# Mutating a nanobody against a bacterial SRPBCC family protein

The target is a bacterial SRPBCC family protein: MDVSLEYYTKSHCISVKKKINGSREDVWELISKPSNLELFHPFCKSNKTIKWPGVGSIDELIYLNNFKLVREFFKWKKNEGYQLLIGRKGGRKSLVVWEIIKESKDIFLSITVYPHIFRDKPKIISFLPYLFIVKPNMKRYLENVINGLNWHLMHSKPVPKNLFGKHKWFSNLN

The starting nanobody, numbered sequentially rather than by an antibody scheme: DVQLQESGGGLVQAGGSLRLSCAASGSTFGIVAMGWWRQAPGKEREFVARIIFGGIIDLADSVKGRFTISIDSAENTLALQMNRLKPEDTAVYYCFALKGRKYWGQGTQVTVSS

This is the structural model for those sequences.
């Protein structure tokens, strides 16, 4: 088995899935809008498009602490979701899957991140910080992104910044 | 929540060709990689080929130049075109998919006679 693929195991990705108070179409319309992260992402300062929409879309996300990431969309399917690479310009990328899931009568949004630890060799020394620091903090971040989406669908307003609490990686300016 | 079904295996003479297919069903949208592994009798399962995010293709050295991996435009069917087959290619070929965790097909037998 290729060592790089071992990081795609369930223990090496971060995934959240939460029930959405809205239709599949409501979720899709929201997440496919240009600059949509400004509407529902509680840690987003700004979200500017470079190319939009569809496969080949590119946008920029600036967090409340001024970290800037670029999203590059390579899979895009109406009412189902999209896949993208996210990272700093010229830097390593993480793979992100956004998927709208219908289970019985309920609609869920799933966000899965495969971190850019795809480097040529696994870093054994980084395993413990990953397991105890990176993974829990990223999971909390993703949960609050979906909580913001639910909030926006219910209130029809941009989500207040830090509504679900500050996040040490994205909210602080130090 | 992902099911994989291989097809296209069989008996072929050395130097011949076969095309394997793998149909993915269930919740397939979030699949981020697909590929093939094989297991010869008495040997451990070994990597053959894969397609990963962004269209990156990776092939084992033993099959480079002979095998081609592809996925159709619907992204539901993976194919492995196997050319210039050798008796050493005889194995059970397993389809593989990654969506958060690993999923495997049941395998399809490829037998290359000399």
């Amino acid at each position: 088995m290729d060592v790089s693929l071992e990081y795609y195991t369930k223990s090496h990705c971060i995934s959240v899935k939460k029930k959405i108070n809205g239709s599949r179409e409501d979720v899709w319309e929201l997440i496919s809008k240009p600059s949509n992260l400004e509407l529902f992402h509680p840690f987003c300062k700004s979200n500017k498009t470079i190319k939009w929409p569809g496969v080949g879309s590119i946008d920029e996300l600036i967090y409340l602490n001024n970290f800037k990431l670029v999203r590059e969309f390579f899979k895009w399917k109406k009412n189902e979701g999209y896949q993208l690479l996210i990272g700093r310009k010229g830097g390593r990328k993480s793979l992100v899957v956004w998927e709208i899931i219908k289970e019985s009568k309920d609609i869920f949004l799933s966000i899965t991140v495969y971190p850019h630890i795809f480097r040529d060799k696994p870093k054994i020394i980084s395993f413990l910080p990953y397991l105890f620091i990176v993974k829990p903090n990223m999971k909390r971040y993703l949960e609050n992104v979906i909580n913001g989406l639910n909030w926006h669908l219910m209130h029809s307003k941009p989500v207040p910044k830090n509504l679900f609490g500050k996040h040490k990686w994205f909210s602080n300016l130090n | 929540d992902v099911q994989l079904q291989e097809s296209g295996g069989g008996l072929v003479q050395a130097g011949g060709s076969l095309r394997l297919s793998c149909a993915a069903s269930g919740s397939t949208f979030g699949i981020v990689a697909m590929g093939w592994w094989r297991q010869a009798p008495g040997k451990e399962r070994e990597f053959v080929a894969r397609i990963i995010f962004g269209g990156i293709i990776d092939l084992a050295d033993s099959v480079k130049g002979r095998f081609t991996i592809s996925i159709d435009s619907a992204e539901n069917t993976l194919a492995l075109q196997m050319n210039r087959l050798k008796p050493e290619d005889t194995a059970v070929y397993y389809c593989f998919a990654l969506k958060g965790r690993k999923y495997w097909g049941q395998g399809t037998q490829v037998t290359v006679s000399s």

All structures and binding outcomes here are computed predictions, not measurements.

## 1. Thr28→Gly

Thr28→Gly, in CDR1, gives a poorer predicted binder than the starting design, which remains the current lead. Both residues only graze target Lys75, while over in CDR3, binder Leu98 loses its packing on target Tyr8. The local contacts don't explain this, though glycine may loosen the loop.

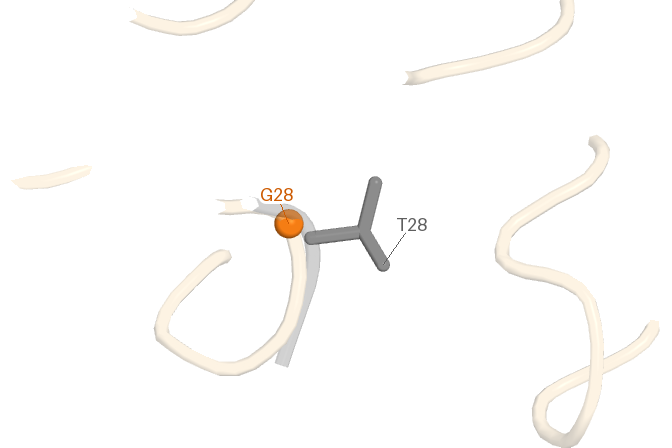
Thr28→Gly, with the old side chain gray and the new orange; target residues are blue in these close-ups, but none is near enough to draw here. Dashes in these pictures mark polar contacts in a single prediction; the text follows the consensus of the predictions, so the two can differ.

## 2. Phe29→Gly

The CDR1 mutant Phe29→Gly scores far below the current lead. Phe29 lies against target Lys75, Lys77, Glu80, Gly81, Tyr82 and Glu99, and its backbone hydrogen-bonds to Lys75 and Gln83. With glycine, the model cannot place the nanobody reliably. The ring is probably an anchor, since even charged side chains have hydrocarbon stems that it can rest on.

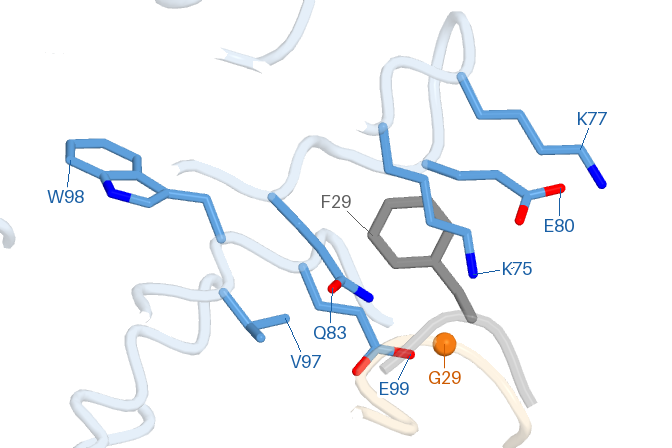
Phe29→Gly laid onto the earlier pose, with target Lys75, Lys77, Glu80, Gln83 and Glu99.

## 3. Lys99→Phe

With Lys99→Phe in CDR3, the nanobody is a much poorer predicted binder. Binder Lys99 forms a salt bridge with target Glu99, and the mutant has no dependable pose. Putting a bulky, uncharged ring beside that carboxylate is the likely problem.

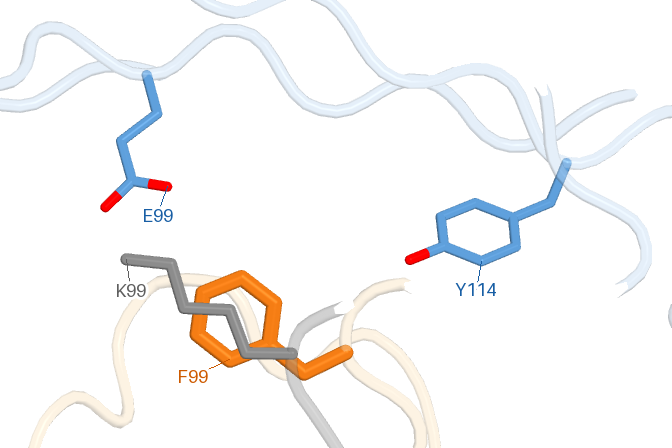
Lys99→Phe, with target Glu99 and Tyr114.

## 4. Gly100→Ile + Arg101→Trp

Gly100→Ile + Arg101→Trp, both in CDR3, scores about level with the current lead and is not kept. The pose shifts, and the backbone at binder position 100 trades hydrogen bonds with target Lys10 and Tyr114 for bonds with Ser11. Trp101 rests on target Lys10, whereas the arginine had no stable partner.

Binder Val32 gains target Ile117, and binder Arg50 forms a salt bridge with target Asp120. However, binder Asp58 also nears that negative charge, and both the Lys99 salt bridge and Leu98's contact with target Tyr8 disappear. Gains and losses seem to cancel.

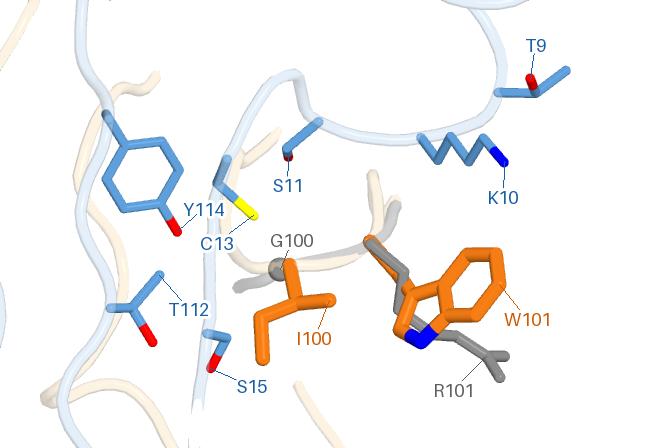
Gly100→Ile + Arg101→Trp, with target Lys10, Ser11 and Tyr114.

## 5. Leu98→Phe

Leu98→Phe makes a poorer predicted binder. This CDR3 leucine sits against target Tyr8, and phenylalanine reaches Thr9 and Tyr114 as well. The added contacts don't account for the drop; perhaps the rigid ring fits the space less comfortably.

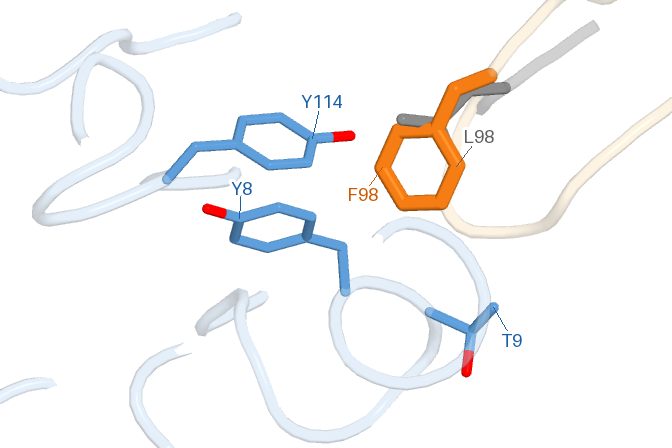
Leu98→Phe, with target Tyr8, Thr9 and Tyr114.

## 6. Lys102→Leu

Lys102→Leu, in CDR3, scores above the starting design and becomes the current lead. The lysine only brushes target Thr9, while leucine settles against both Tyr8 and Thr9. The pose shifts too: binder Val32 reaches target Ile117, framework Trp37 meets target Leu5, and binder Arg50 hydrogen-bonds to target Tyr8. A nonpolar side chain plausibly suits this helical patch because it can be buried without stripping water from a charge.

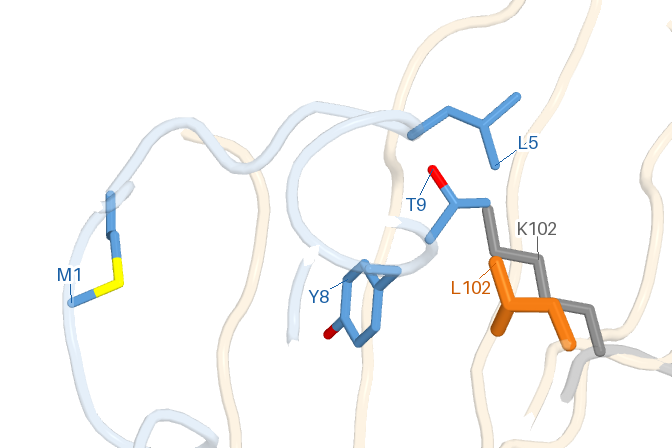
Lys102→Leu, with target Leu5, Tyr8 and Thr9.

## 7. Val32→Thr + Gly54→Asp

Val32→Thr + Gly54→Asp falls far below the current lead, with no trustworthy pose. In CDR1, Val32 nestles against target Leu95, Tyr114 and Ile117; in CDR2, Gly54 skims target Phe74 and Leu85. Both mutations bring polar groups to greasy surfaces, so either or both could be responsible.

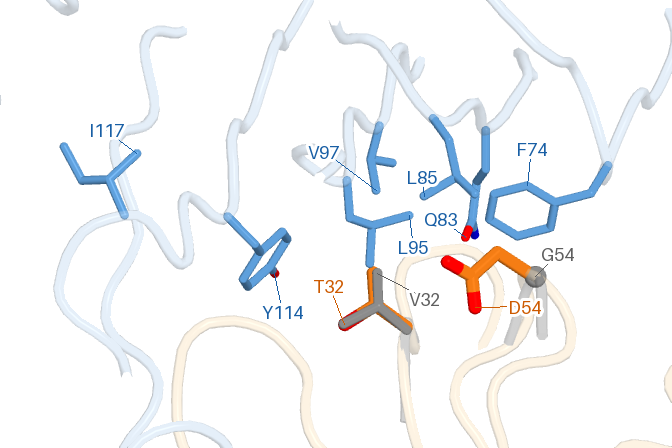
Val32→Thr + Gly54→Asp, with target Phe74, Leu85, Leu95, Tyr114 and Ile117.

## 8. Phe53→Ser

Predicted binding is essentially unchanged by Phe53→Ser in CDR2, so the current lead stays. The phenylalanine leans on target Phe74. Serine still touches that ring and adds a hydrogen bond to target Gln83, which may make up for its smaller surface.

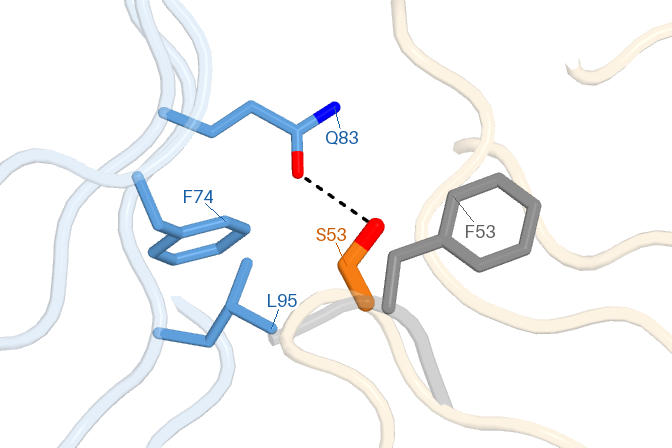
Phe53→Ser, with target Phe74, Gln83 and Leu95.

## 9. Gly100→Ile

On its own, Gly100→Ile yields a better predicted binder and is carried forward. Either residue hydrogen-bonds through its backbone to target Tyr114, so the contacts offer no clear explanation. A β-branched side chain may steady CDR3. Mutant 4 also had this mutation, but alongside Trp101 and without Leu102, so its effect probably depends on its neighbors.

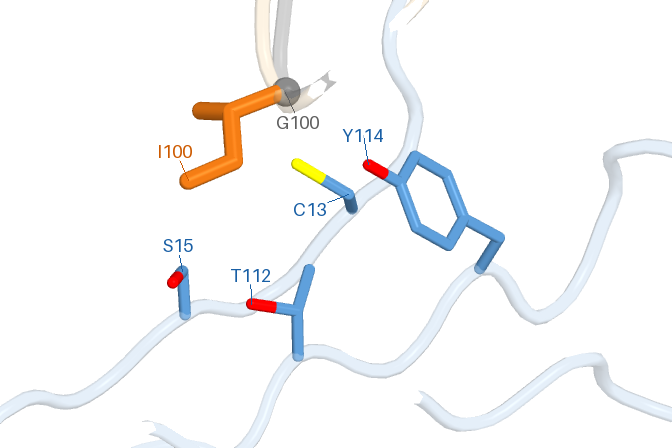
Gly100→Ile, with target Cys13, Ser15, Thr112 and Tyr114.

## 10. Ile31→Leu + Ile100→Thr

The double mutant Ile31→Leu + Ile100→Thr scores below the current lead. In CDR1, Leu31 preserves the backbone hydrogen bond to target Gln83. Thr100 touches target Cys13 but gives up the backbone bond to Tyr114, and binder Leu98 also comes away from that tyrosine. The visible losses are in CDR3, although neither mutation is tested alone.

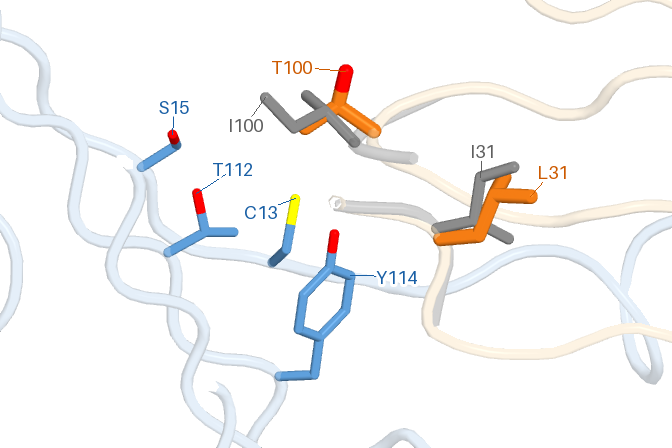
Ile31→Leu + Ile100→Thr, with target Cys13, Ser15, Thr112 and Tyr114.

## 11. Phe53→Ser + Gly54→Ile

Phe53→Ser + Gly54→Ile is a better predicted binder, and both mutations enter the current lead. Ser53 exchanges packing on target Phe74 for a hydrogen bond to Gln83. Ile54 covers target Phe74, Leu85 and Phe118, a hydrophobic patch that glycine hardly reached. Framework Arg45 also meets target Leu5, while binder Asp58 moves near the like-charged target Asp120.

Since Phe53→Ser alone was neutral in an earlier lead, the isoleucine probably supplies the gain, though it may need the room that serine leaves.

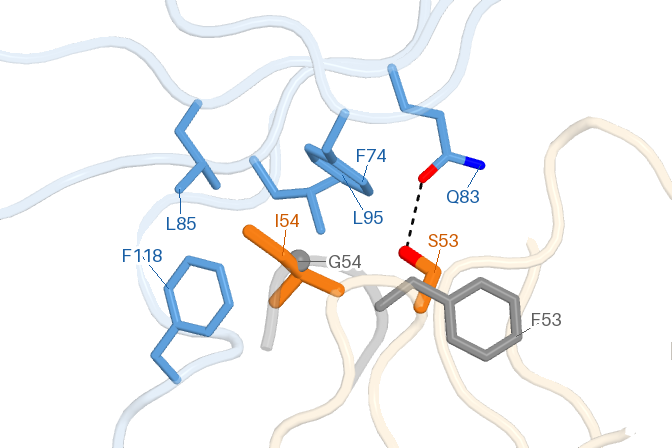
Phe53→Ser + Gly54→Ile, with target Phe74, Gln83, Leu85 and Phe118.

## 12. Asp58→Glu + Ile100→Asn

Asp58→Glu + Ile100→Asn lands far below the current lead. Binder Asp58, in CDR2, lies against target Tyr8, whereas glutamate only grazes target Met1 and Phe118. Ile100 now rests on target Ser15 and bonds to Tyr114, but asparagine makes only glancing contacts.

Binder Lys99 picks up a backbone hydrogen bond to target Tyr114, and binder Phe29 loses its bond to target Lys75. Position 58 is no longer close to target Asp120, but any relief seems outweighed by losses that cannot be assigned to one mutation.

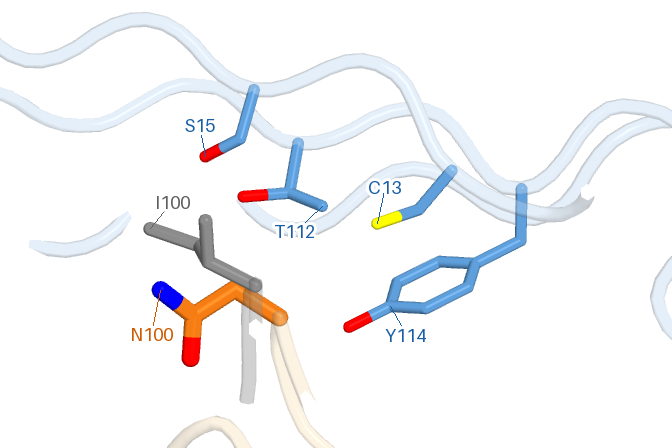
Ile100→Asn, with target Cys13, Ser15, Thr112 and Tyr114.

## 13. Ile100→Tyr

Ile100→Tyr produces a poorer predicted binder. Tyrosine retains the backbone hydrogen bond to target Tyr114 but not the packing on Ser15. Framework Arg45 leaves target Leu5, and binder Asp58 moves away from target Asp120. A large, flat ring apparently fits here less well than a compact, branched side chain.

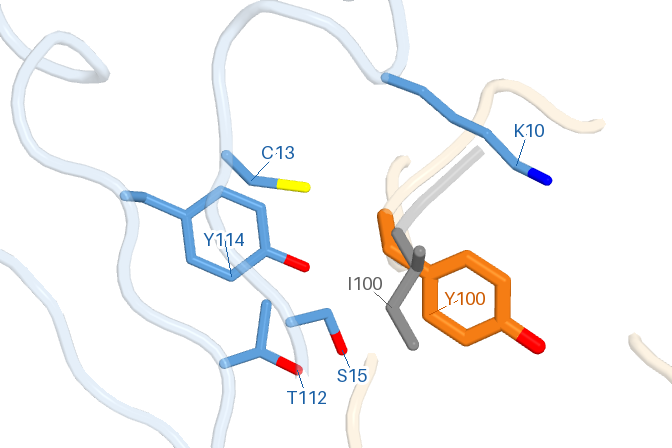
Ile100→Tyr, with target Lys10, Cys13, Ser15 and Tyr114.

## 14. Phe29→Asn + Ile54→Tyr

Phe29→Asn + Ile54→Tyr scores far below the current lead, and its pose is uncertain. The mutations replace both the ring lying between target Lys75, Lys77 and Glu99 and the isoleucine covering target Phe74, Leu85 and Phe118. Given mutant 2, losing Phe29 could be enough, so this says little about tyrosine at position 54.

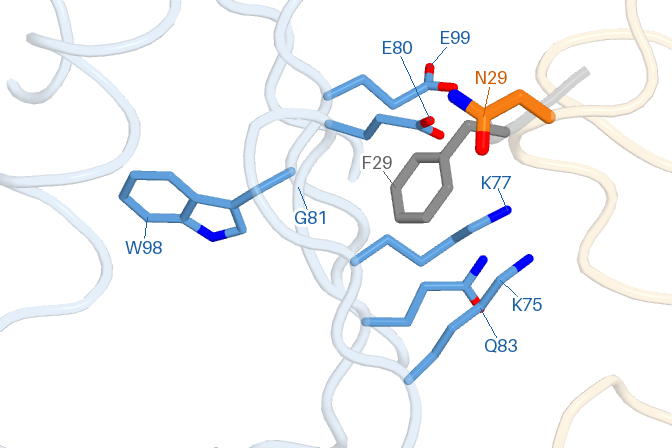
Phe29→Asn, with target Lys75, Lys77, Gly81, Gln83 and Glu99.

## 15. Leu98→Met + Ile100→Gln

Leu98→Met + Ile100→Gln is a poorer predicted binder than the current lead. Binder position 98 makes only faint contact as either residue. Gln100 keeps the backbone bond to target Tyr114 and trades packing on Ser15 for contact with Cys13 and a hydrogen bond to Thr112. Binder Lys99 gains a backbone bond to target Tyr114, and binder Asp58 moves away from target Asp120.

These apparent gains don't explain the result. New hydrogen bonds may merely replace those made with water, and either mutation could be the cause.

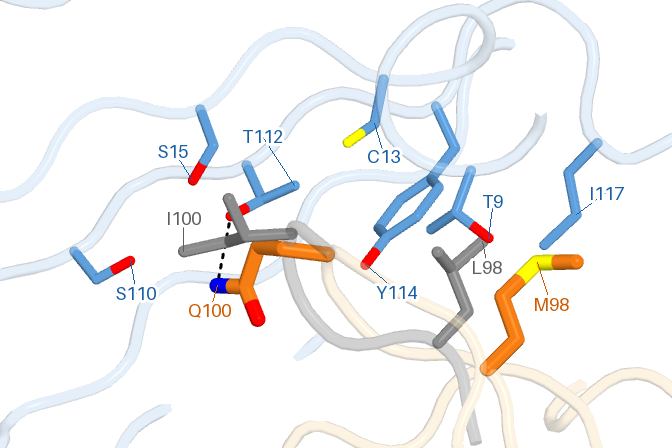
Leu98→Met + Ile100→Gln, with target Cys13, Ser15, Thr112, Tyr114 and Ile117.

## What the target wants

The best design is mutant 11, carrying Phe53→Ser + Gly54→Ile + Gly100→Ile + Lys102→Leu. It is a far better predicted binder than the start, with a confidently modelled interface.

Its sequence: DVQLQESGGGLVQAGGSLRLSCAASGSTFGIVAMGWWRQAPGKEREFVARIISIGIIDLADSVKGRFTISIDSAENTLALQMNRLKPEDTAVYYCFALKIRLYWGQGTQVTVSS

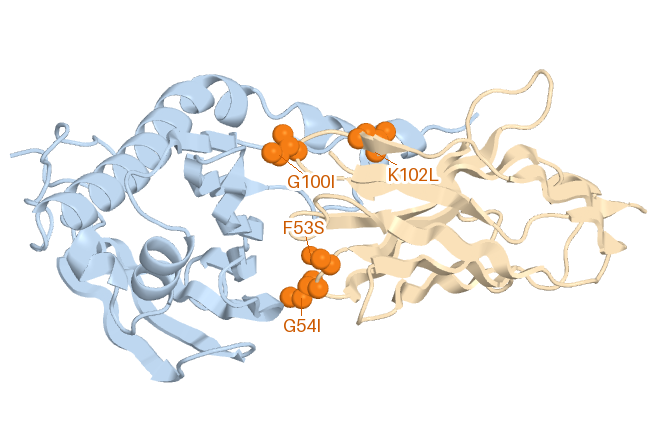
The final complex, with the target pale blue, the binder pale orange and side chains that differ from the start as orange spheres.

The predictions favor keeping the binder's Phe29 ring against the target's Lys75–Tyr82 stretch and a positive Lys99 opposite target Glu99. Binder Ser27 also hydrogen-bonds to that glutamate, while the backbones of binder residues 29 and 31 and the Ser53 side chain engage target Gln83.

Elsewhere they favor medium-sized aliphatic side chains on the binder: Val32 against target Leu95, Tyr114 and Ile117; Ile54 over Phe74, Leu85 and Phe118; Ile100 by Ser15 and Tyr114; and Leu102 on Thr9. Binder Ile52 and Ile56 add cover on target Phe118, while Trp37, Arg45, Phe47, Arg50 and Phe96 meet the target helix bearing Leu5, Tyr8 and Thr9.

They disfavor glycine at binder position 28, losing Phe29 or Lys99, phenylalanine at 98 and tyrosine at 100. Polar replacements at 32, 54 and 100 also look risky, though these are mostly tested in pairs. Extra contacts alone do not reliably improve predicted binding.